Nanobody substitutions against a Peptococcus simiae thioredoxin family protein

A glycine, the one residue without a side chain, lies within a short helix of this target, a thioredoxin family protein from Peptococcus simiae. That helix and the nearby loops formed the site for a nanobody binder. None of these nanobodies was made or assayed, so every structure and outcome is computed rather than measured.

Target sequence: METVAFSEDYLEGTVLLFFAGEDCGLCNGMRMKTERVLADRDLRLMEVDLAAVPQLRGTFGVFSFPTLLLLQDGRELVRTAGFFDFGPLEKTLDALGL

Starting nanobody: QVQLVESGGGLVQAGGSLRLSCTASGRTFGINSMAWFRQAPGKEREFLATVNWNTGITYYMDSVKGRFTISRDKGKNTVYLQMDSLKPEDTAVYYCTATQLRRGLKTYWGQGTQVTVSS

Predicted starting complex, target first:
Amino acid sequence: METVAFSEDYLEGTVLLFFAGEDCGLCNGMRMKTERVLADRDLRLMEVDLAAVPQLRGTFGVFSFPTLLLLQDGRELVRTAGFFDFGPLEKTLDALGL
Amino acid sequence: QVQLVESGGGLVQAGGSLRLSCTASGRTFGINSMAWFRQAPGKEREFLATVNWNTGITYYMDSVKGRFTISRDKGKNTVYLQMDSLKPEDTAVYYCTATQLRRGLKTYWGQGTQVTVSS
């Protein structure tokens, strides 16, 4: 898994979006856990700074932190928030051969 | 491409109300959300509110929550900002945005409409 800065140009294909907020005590732990659980996946993870792109709250319906969102060509496939549940995510990634 | 045209700005006295409109035209398929920002002279651009285009679910910044209401009319490709209890501090250029999810993500910006709140 490759962790990259958020860019609108990198949203083609399959991508994992991590949404963090200010004063989010759980965010660092869930970021690290996401990187550990998915370390061997052929997947990009992008951290989205909603302070820089706040309009994306409406776009992706992100109202709590942390939130993890799997997209394929702009379509949401899997979402988990708070204490992440990786079960549905890994099942979906397995089905995609990722 | 998507073009956005804001309207409804103007001069209003403190305590008054104003309703902004923003209409999207062009290649509007795949618009997923619309939003309002503002920028006062010498200040950074400030996000105010957004609405999900399909669900109508809204989000507001605390600075405007309770005073401003975002809404949309999908049939007219139009988003509105109802601004009540206006203060001189609300004086700014107001910008509409649309975020389109077709093959990637693109945020389009209107040219802005001036709102001036006199004391």

Numbering runs sequentially along each chain, without an antibody scheme. Substitutions are always in the nanobody, and each trial was compared with the parent sequence, the best design up to that point.

Trial 1 made T50I in CDR2 and G104S in CDR3. Thr50 had rested on the target's Arg57 and Gly58, while Gly104 only grazed its Leu11. The variant ranked far lower, with no reliable binding mode. Isoleucine may have crowded the helix, though the substitutions were not separated.

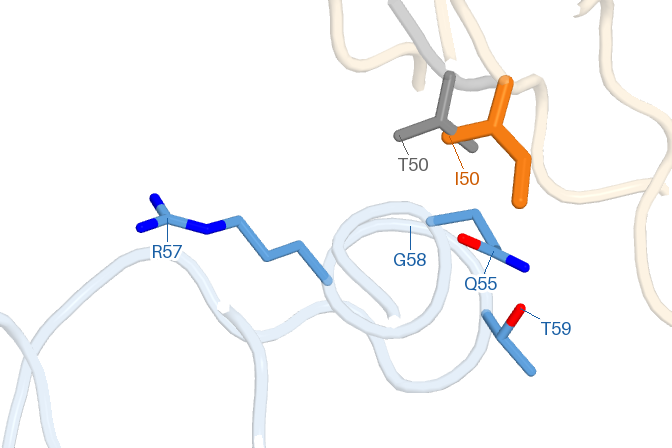
T50I near target Gln55, Arg57, Gly58 and Thr59, with the old side chain gray, the new one orange and target residues blue. These views use one predicted model apiece and draw its polar contacts as dashes; the discussion ignores those that don't recur across predictions.

Trial 2 paired I57V and Y59R in CDR2. Both old residues lay against the target's Phe63, and Tyr59 also against its Arg57. The predicted effect was strongly negative, and the complex could not be modelled with confidence. Trading an aromatic ring for a positive charge beside Arg57 plausibly contributed.

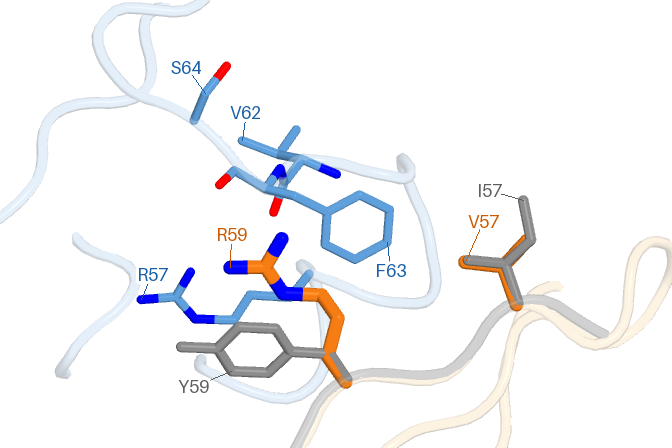
Y59R and I57V overlaid on the parent pose, near target Arg57 and Phe63.

Trial 3 combined N52Y, T97P and L101W. Asn52 had hydrogen-bonded to the backbone of target Gly58, Thr97 had brushed target Gln55, and Leu101 had leaned on target Phe60. Predicted affinity was much lower, and no dependable pose emerged. Either large ring might have been hard to accommodate, and proline could have distorted the base of CDR3.

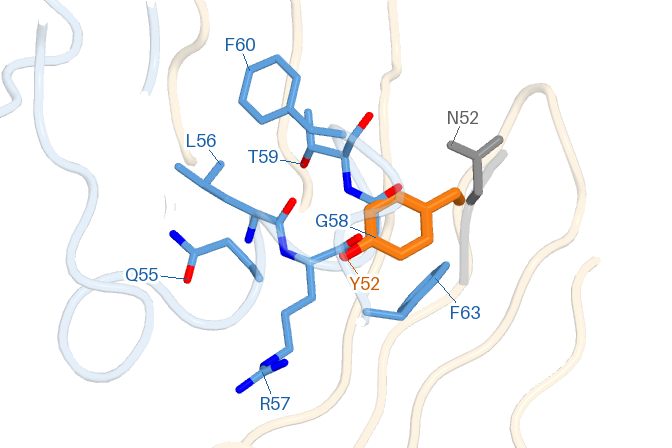
N52Y overlaid on the parent pose, near target Gly58 and Phe63.

In trial 4, T55F changed a CDR2 residue with no steady target contact, and T99D a CDR3 residue lying against target Thr59. The variant ranked higher and became the parent sequence. Asp99 added a hydrogen bond to Thr59, whose hydroxyl suits a carboxylate partner, while Phe55 made no lasting contact. That bond is the likelier explanation, although contacts shifted elsewhere too, with Asn52 settling against target Gly58 and Phe63.

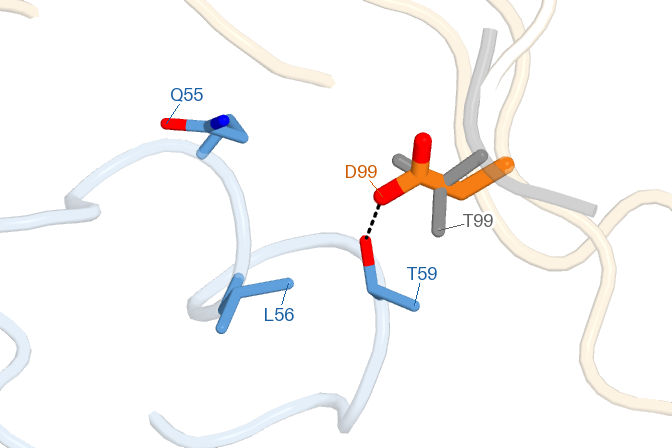
T99D near target Gln55, Leu56 and Thr59.

Trial 5 introduced S33G in CDR1 and I57E. Ser33 had touched target Gly58 and Thr59, hydrogen-bonding to the latter, and Ile57 had met target Phe63. The predicted effect was positive, and both were kept. Gly33 only skimmed the helix, Glu57 still met Phe63, and Thr50 gained a hydrogen bond to the backbone of target Gln55. Removing a side chain may have let the helix seat differently.

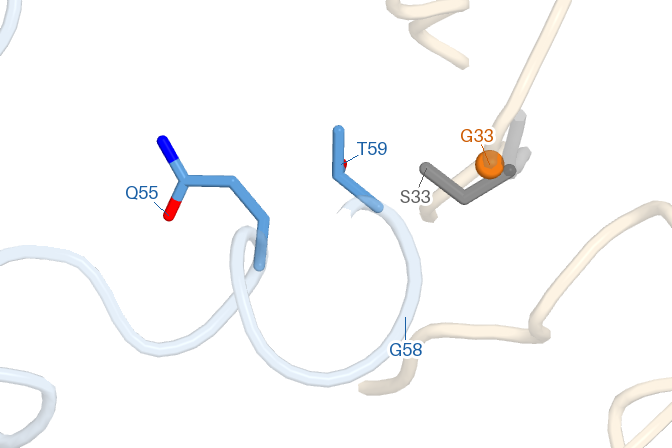
S33G near target Gln55, Gly58 and Thr59.

Trial 6 tried Y59D and L105K. Tyr59 had covered target Arg57 and Phe63, while Leu105 touched target Phe6 and shared a backbone hydrogen bond with target Glu8. This pair ranked lower. Asp59 formed a salt bridge with Arg57, as did Lys105 with Glu8, but exposed charge pairs compete with water and may not have repaid the lost hydrophobic surface.

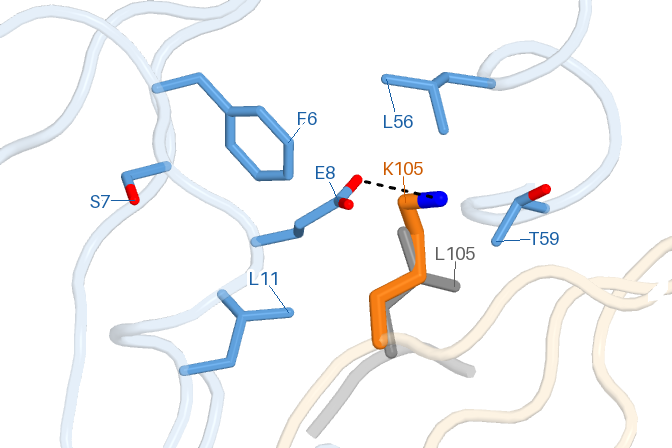
L105K near target Phe6, Glu8, Leu11 and Leu56.

Trial 7 made G33L, where glycine skimmed target Gly58 and Thr59, and E57P, where glutamate touched target Phe63. Predicted affinity fell sharply, and the pose was uncertain. Leucine probably lacked room against the helix, though proline may also have bent CDR2.

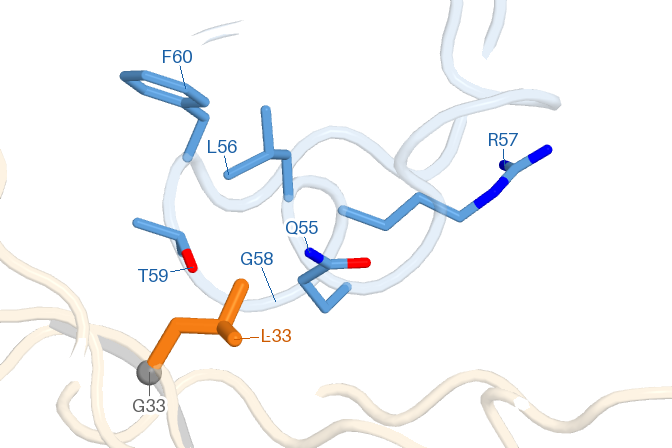
G33L overlaid on the parent pose, near target Gly58 and Thr59.

Trial 8 placed L101Y and R103P in CDR3. Leu101 had nestled against target Thr59, Phe60 and Gly74, and Arg103 had lightly touched target Leu11, Glu12, Asp73 and Gly74. The design ranked far lower. Tyr101 kept only Gly74, Pro103 just brushed Glu12, and Lys106 lost a salt bridge to target Glu8. The ring apparently fitted leucine's niche poorly, and proline may have constrained the loop.

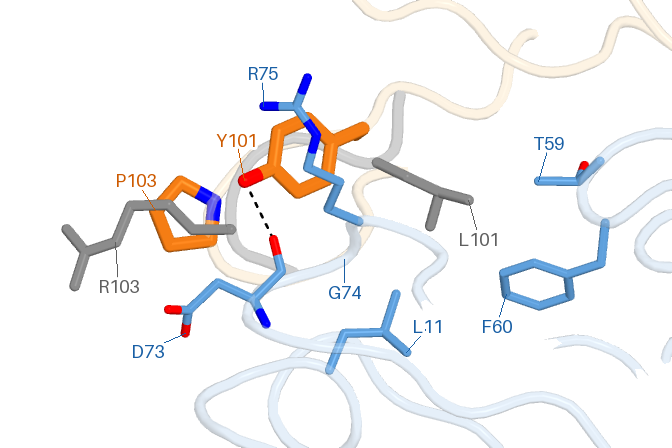
L101Y and R103P near target Leu11, Thr59, Phe60 and Gly74.

Trial 9 changed CDR2 with N52F, E57R and Y59D. All the old residues had touched target Phe63, with Asn52 also bonded to the backbone of target Gly58 and Tyr59 lying along target Arg57. A large negative effect was predicted, with no trustworthy pose. Phenylalanine cannot make asparagine's side-chain hydrogen bond, and losing the tyrosine ring may have compounded this.

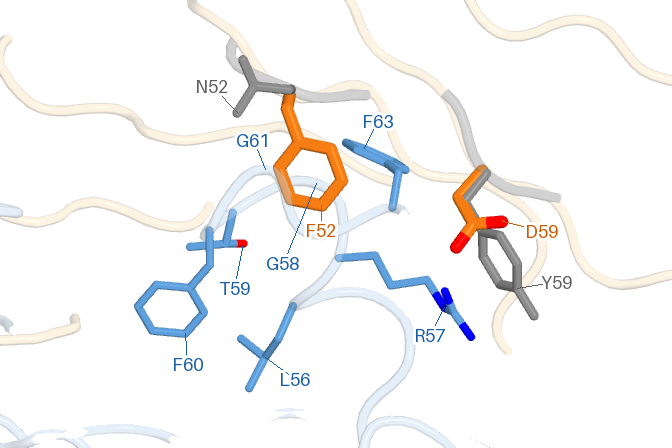
N52F and Y59D overlaid on the parent pose, near target Arg57, Gly58 and Phe63.

Trial 10 brought together G33N, G104S and T107W. Gly33 had grazed target Gly58 and Thr59, Gly104 had grazed target Glu8 and Leu11, and Thr107 had no persistent contact. The variant ranked much lower and could not be placed reliably. Crowding at position 33 was again possible, but the contacts did not identify a cause.

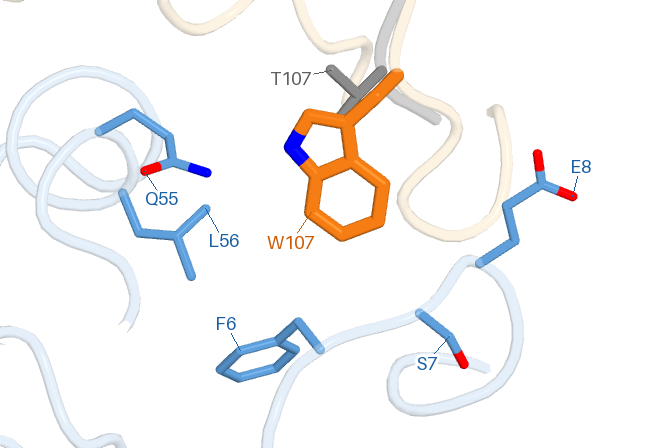
T107W overlaid on the parent pose, near target Phe6, Glu8 and Gln55.

Trial 11 altered CDR3 with R102G, G104S and L105I. Arg102 had only brushed target Asp73, Gly104 sat loosely by target Glu8 and Leu11, and Leu105 contacted target Phe6 and Glu8. Predicted affinity was higher, making this the parent sequence. Gly102 formed a backbone hydrogen bond with target Gly74, and Arg103 another with Leu11. Ile105 gathered Phe6, Leu11 and Phe60 around it, while Ser104 stayed peripheral. Glycine's flexibility and isoleucine's branched shape may have improved the loop's fit, and serine alone probably did not explain the outcomes of trials 1 and 10.

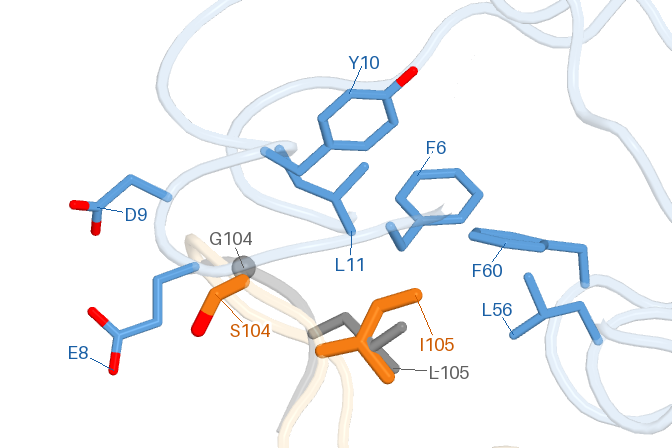
L105I and G104S near target Phe6, Glu8, Leu11 and Phe60.

Trial 12 applied G33R, Y59L and L101F. Gly33 had lain near target Gly58 and Thr59, Tyr59 against target Arg57 and Phe63, and Leu101 against target Thr59 and Phe60. The predicted effect was heavily negative, leaving no credible pose. Added bulk at 33 or 101, or the missing ring at 59, could each have been responsible.

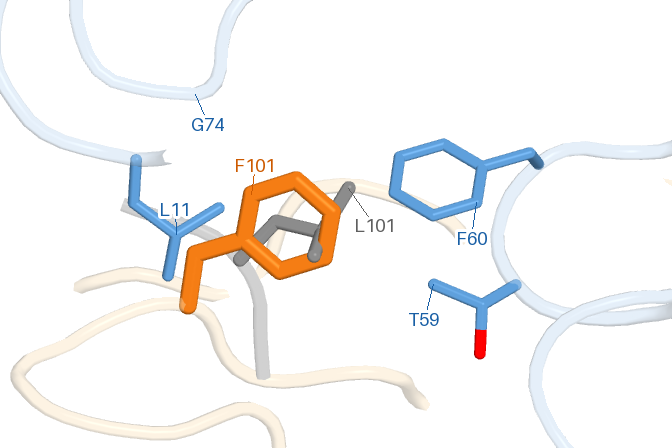
L101F near target Leu11, Thr59, Phe60 and Gly74.

Trial 13 made G30D, W53F and S104D. Neither Gly30 nor Trp53 had steady target contacts, and Ser104 skimmed the target loop from Glu8 to Leu11. The variant ranked higher, and all were carried forward. Asp104 rested against target Asp9, Ile105 gained a backbone hydrogen bond with Glu8, and Tyr59 reached target Pro54. Asp30 and Phe53 made no lasting contact. Neighbouring aspartates do not explain a gain, so an indirect effect on loop shape is possible.

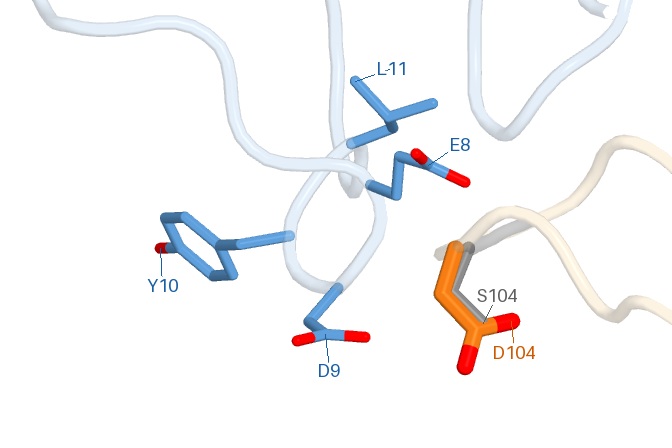
S104D near target Glu8, Asp9, Tyr10 and Leu11.

Trial 14 combined T50H, L101F and I105K. Thr50 had bonded to the backbone of target Gln55 and touched Arg57 and Gly58. Leu101 and Ile105 had shared target Phe60, with Ile105 also against Glu8, Leu11 and Leu56. Predicted affinity was far lower, with no convincing complex. The rings may have been too bulky, and lysine seems ill suited to that hydrophobic patch.

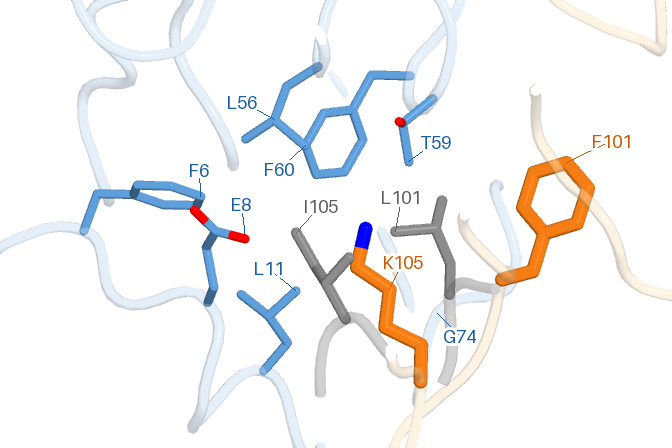
I105K and L101F overlaid on the parent pose, near target Leu11, Leu56 and Phe60.

Trial 15 introduced N32Y, L101Q and R103Y. Asn32 had touched target Thr59, Leu101 target Thr59, Phe60 and Gly74, and Arg103 had a salt bridge to target Glu12 and backbone bonds with Leu11 and Glu12. The design ranked much lower and adopted a different pose. Tyr32 and Gln101 hydrogen-bonded to the backbone of target Phe65, and Tyr103 moved to target Arg57. Losing hydrophobic and charged anchors together may have released CDR3.

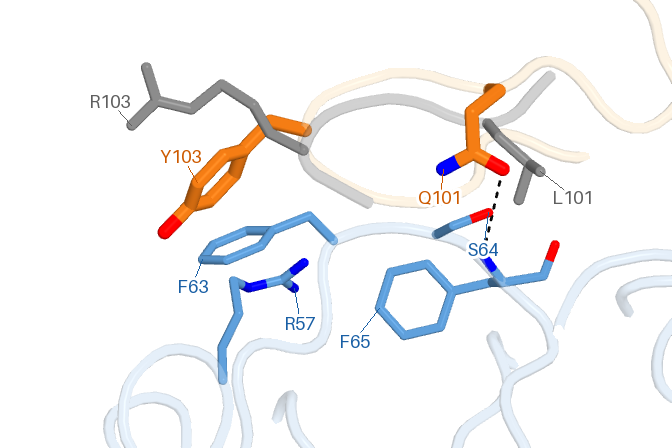
R103Y and L101Q near target Arg57, Phe63 and Phe65, with the parent overlaid on the new pose.

Trial 16 made A35D, N52Q and L101Y. Ala35 had brushed target Gln55, Asn52 had bonded to target Gly58 and touched Gly61 and Phe63, and Leu101 had met target Thr59, Phe60 and Gly74. The predicted effect was large and negative, and no pose was secure. Aspartate may have buried a charge, glutamine may have overreached Gly58, and tyrosine may again have fitted poorly.

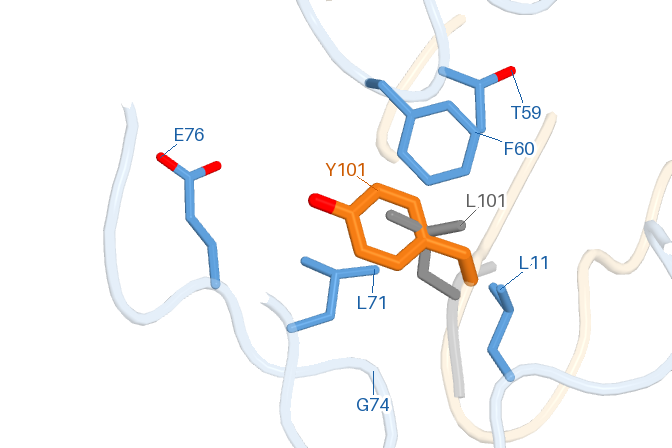
L101Y near target Thr59, Phe60 and Gly74.

The best design came from trial 13 and ranked far higher than the start, with a confidently predicted interface. It carried G30D, S33G, W53F, T55F, I57E, T99D, R102G, G104D and L105I.

Final nanobody: QVQLVESGGGLVQAGGSLRLSCTASGRTFDINGMAWFRQAPGKEREFLATVNFNFGETYYMDSVKGRFTISRDKGKNTVYLQMDSLKPEDTAVYYCTADQLGRDIKTYWGQGTQVTVSS

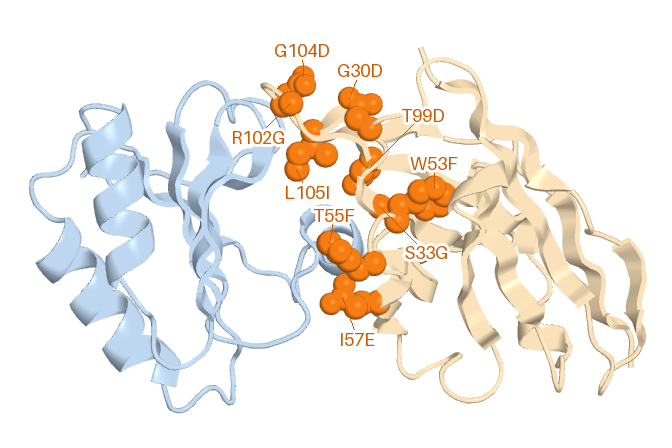
The final complex, with the target pale blue, the nanobody pale orange and side chains that differ from the start as orange spheres.

Substitutions always came in groups, so individual preferences remain inferences. Along the target's helix, the predictions favor compact nanobody residues: Gly33 for room, and Thr50, Asn52 and Asp99 for hydrogen bonds to target Gln55, Gly58 and Thr59. They favor Tyr59 across target Arg57 and Phe63, with framework Phe37 and Phe47 against target Gln55. In CDR3 they favor aliphatic Leu101 and Ile105 around target Phe60, flexible Gly102 beside target Gly74, and Arg103 paired with target Glu12.

The predictions argue against enlarging nanobody positions 33, 50 or 52, putting rings or glutamine at 101, and trading the hydrophobic contacts at 59 and 105 for charges, even where salt bridges can form.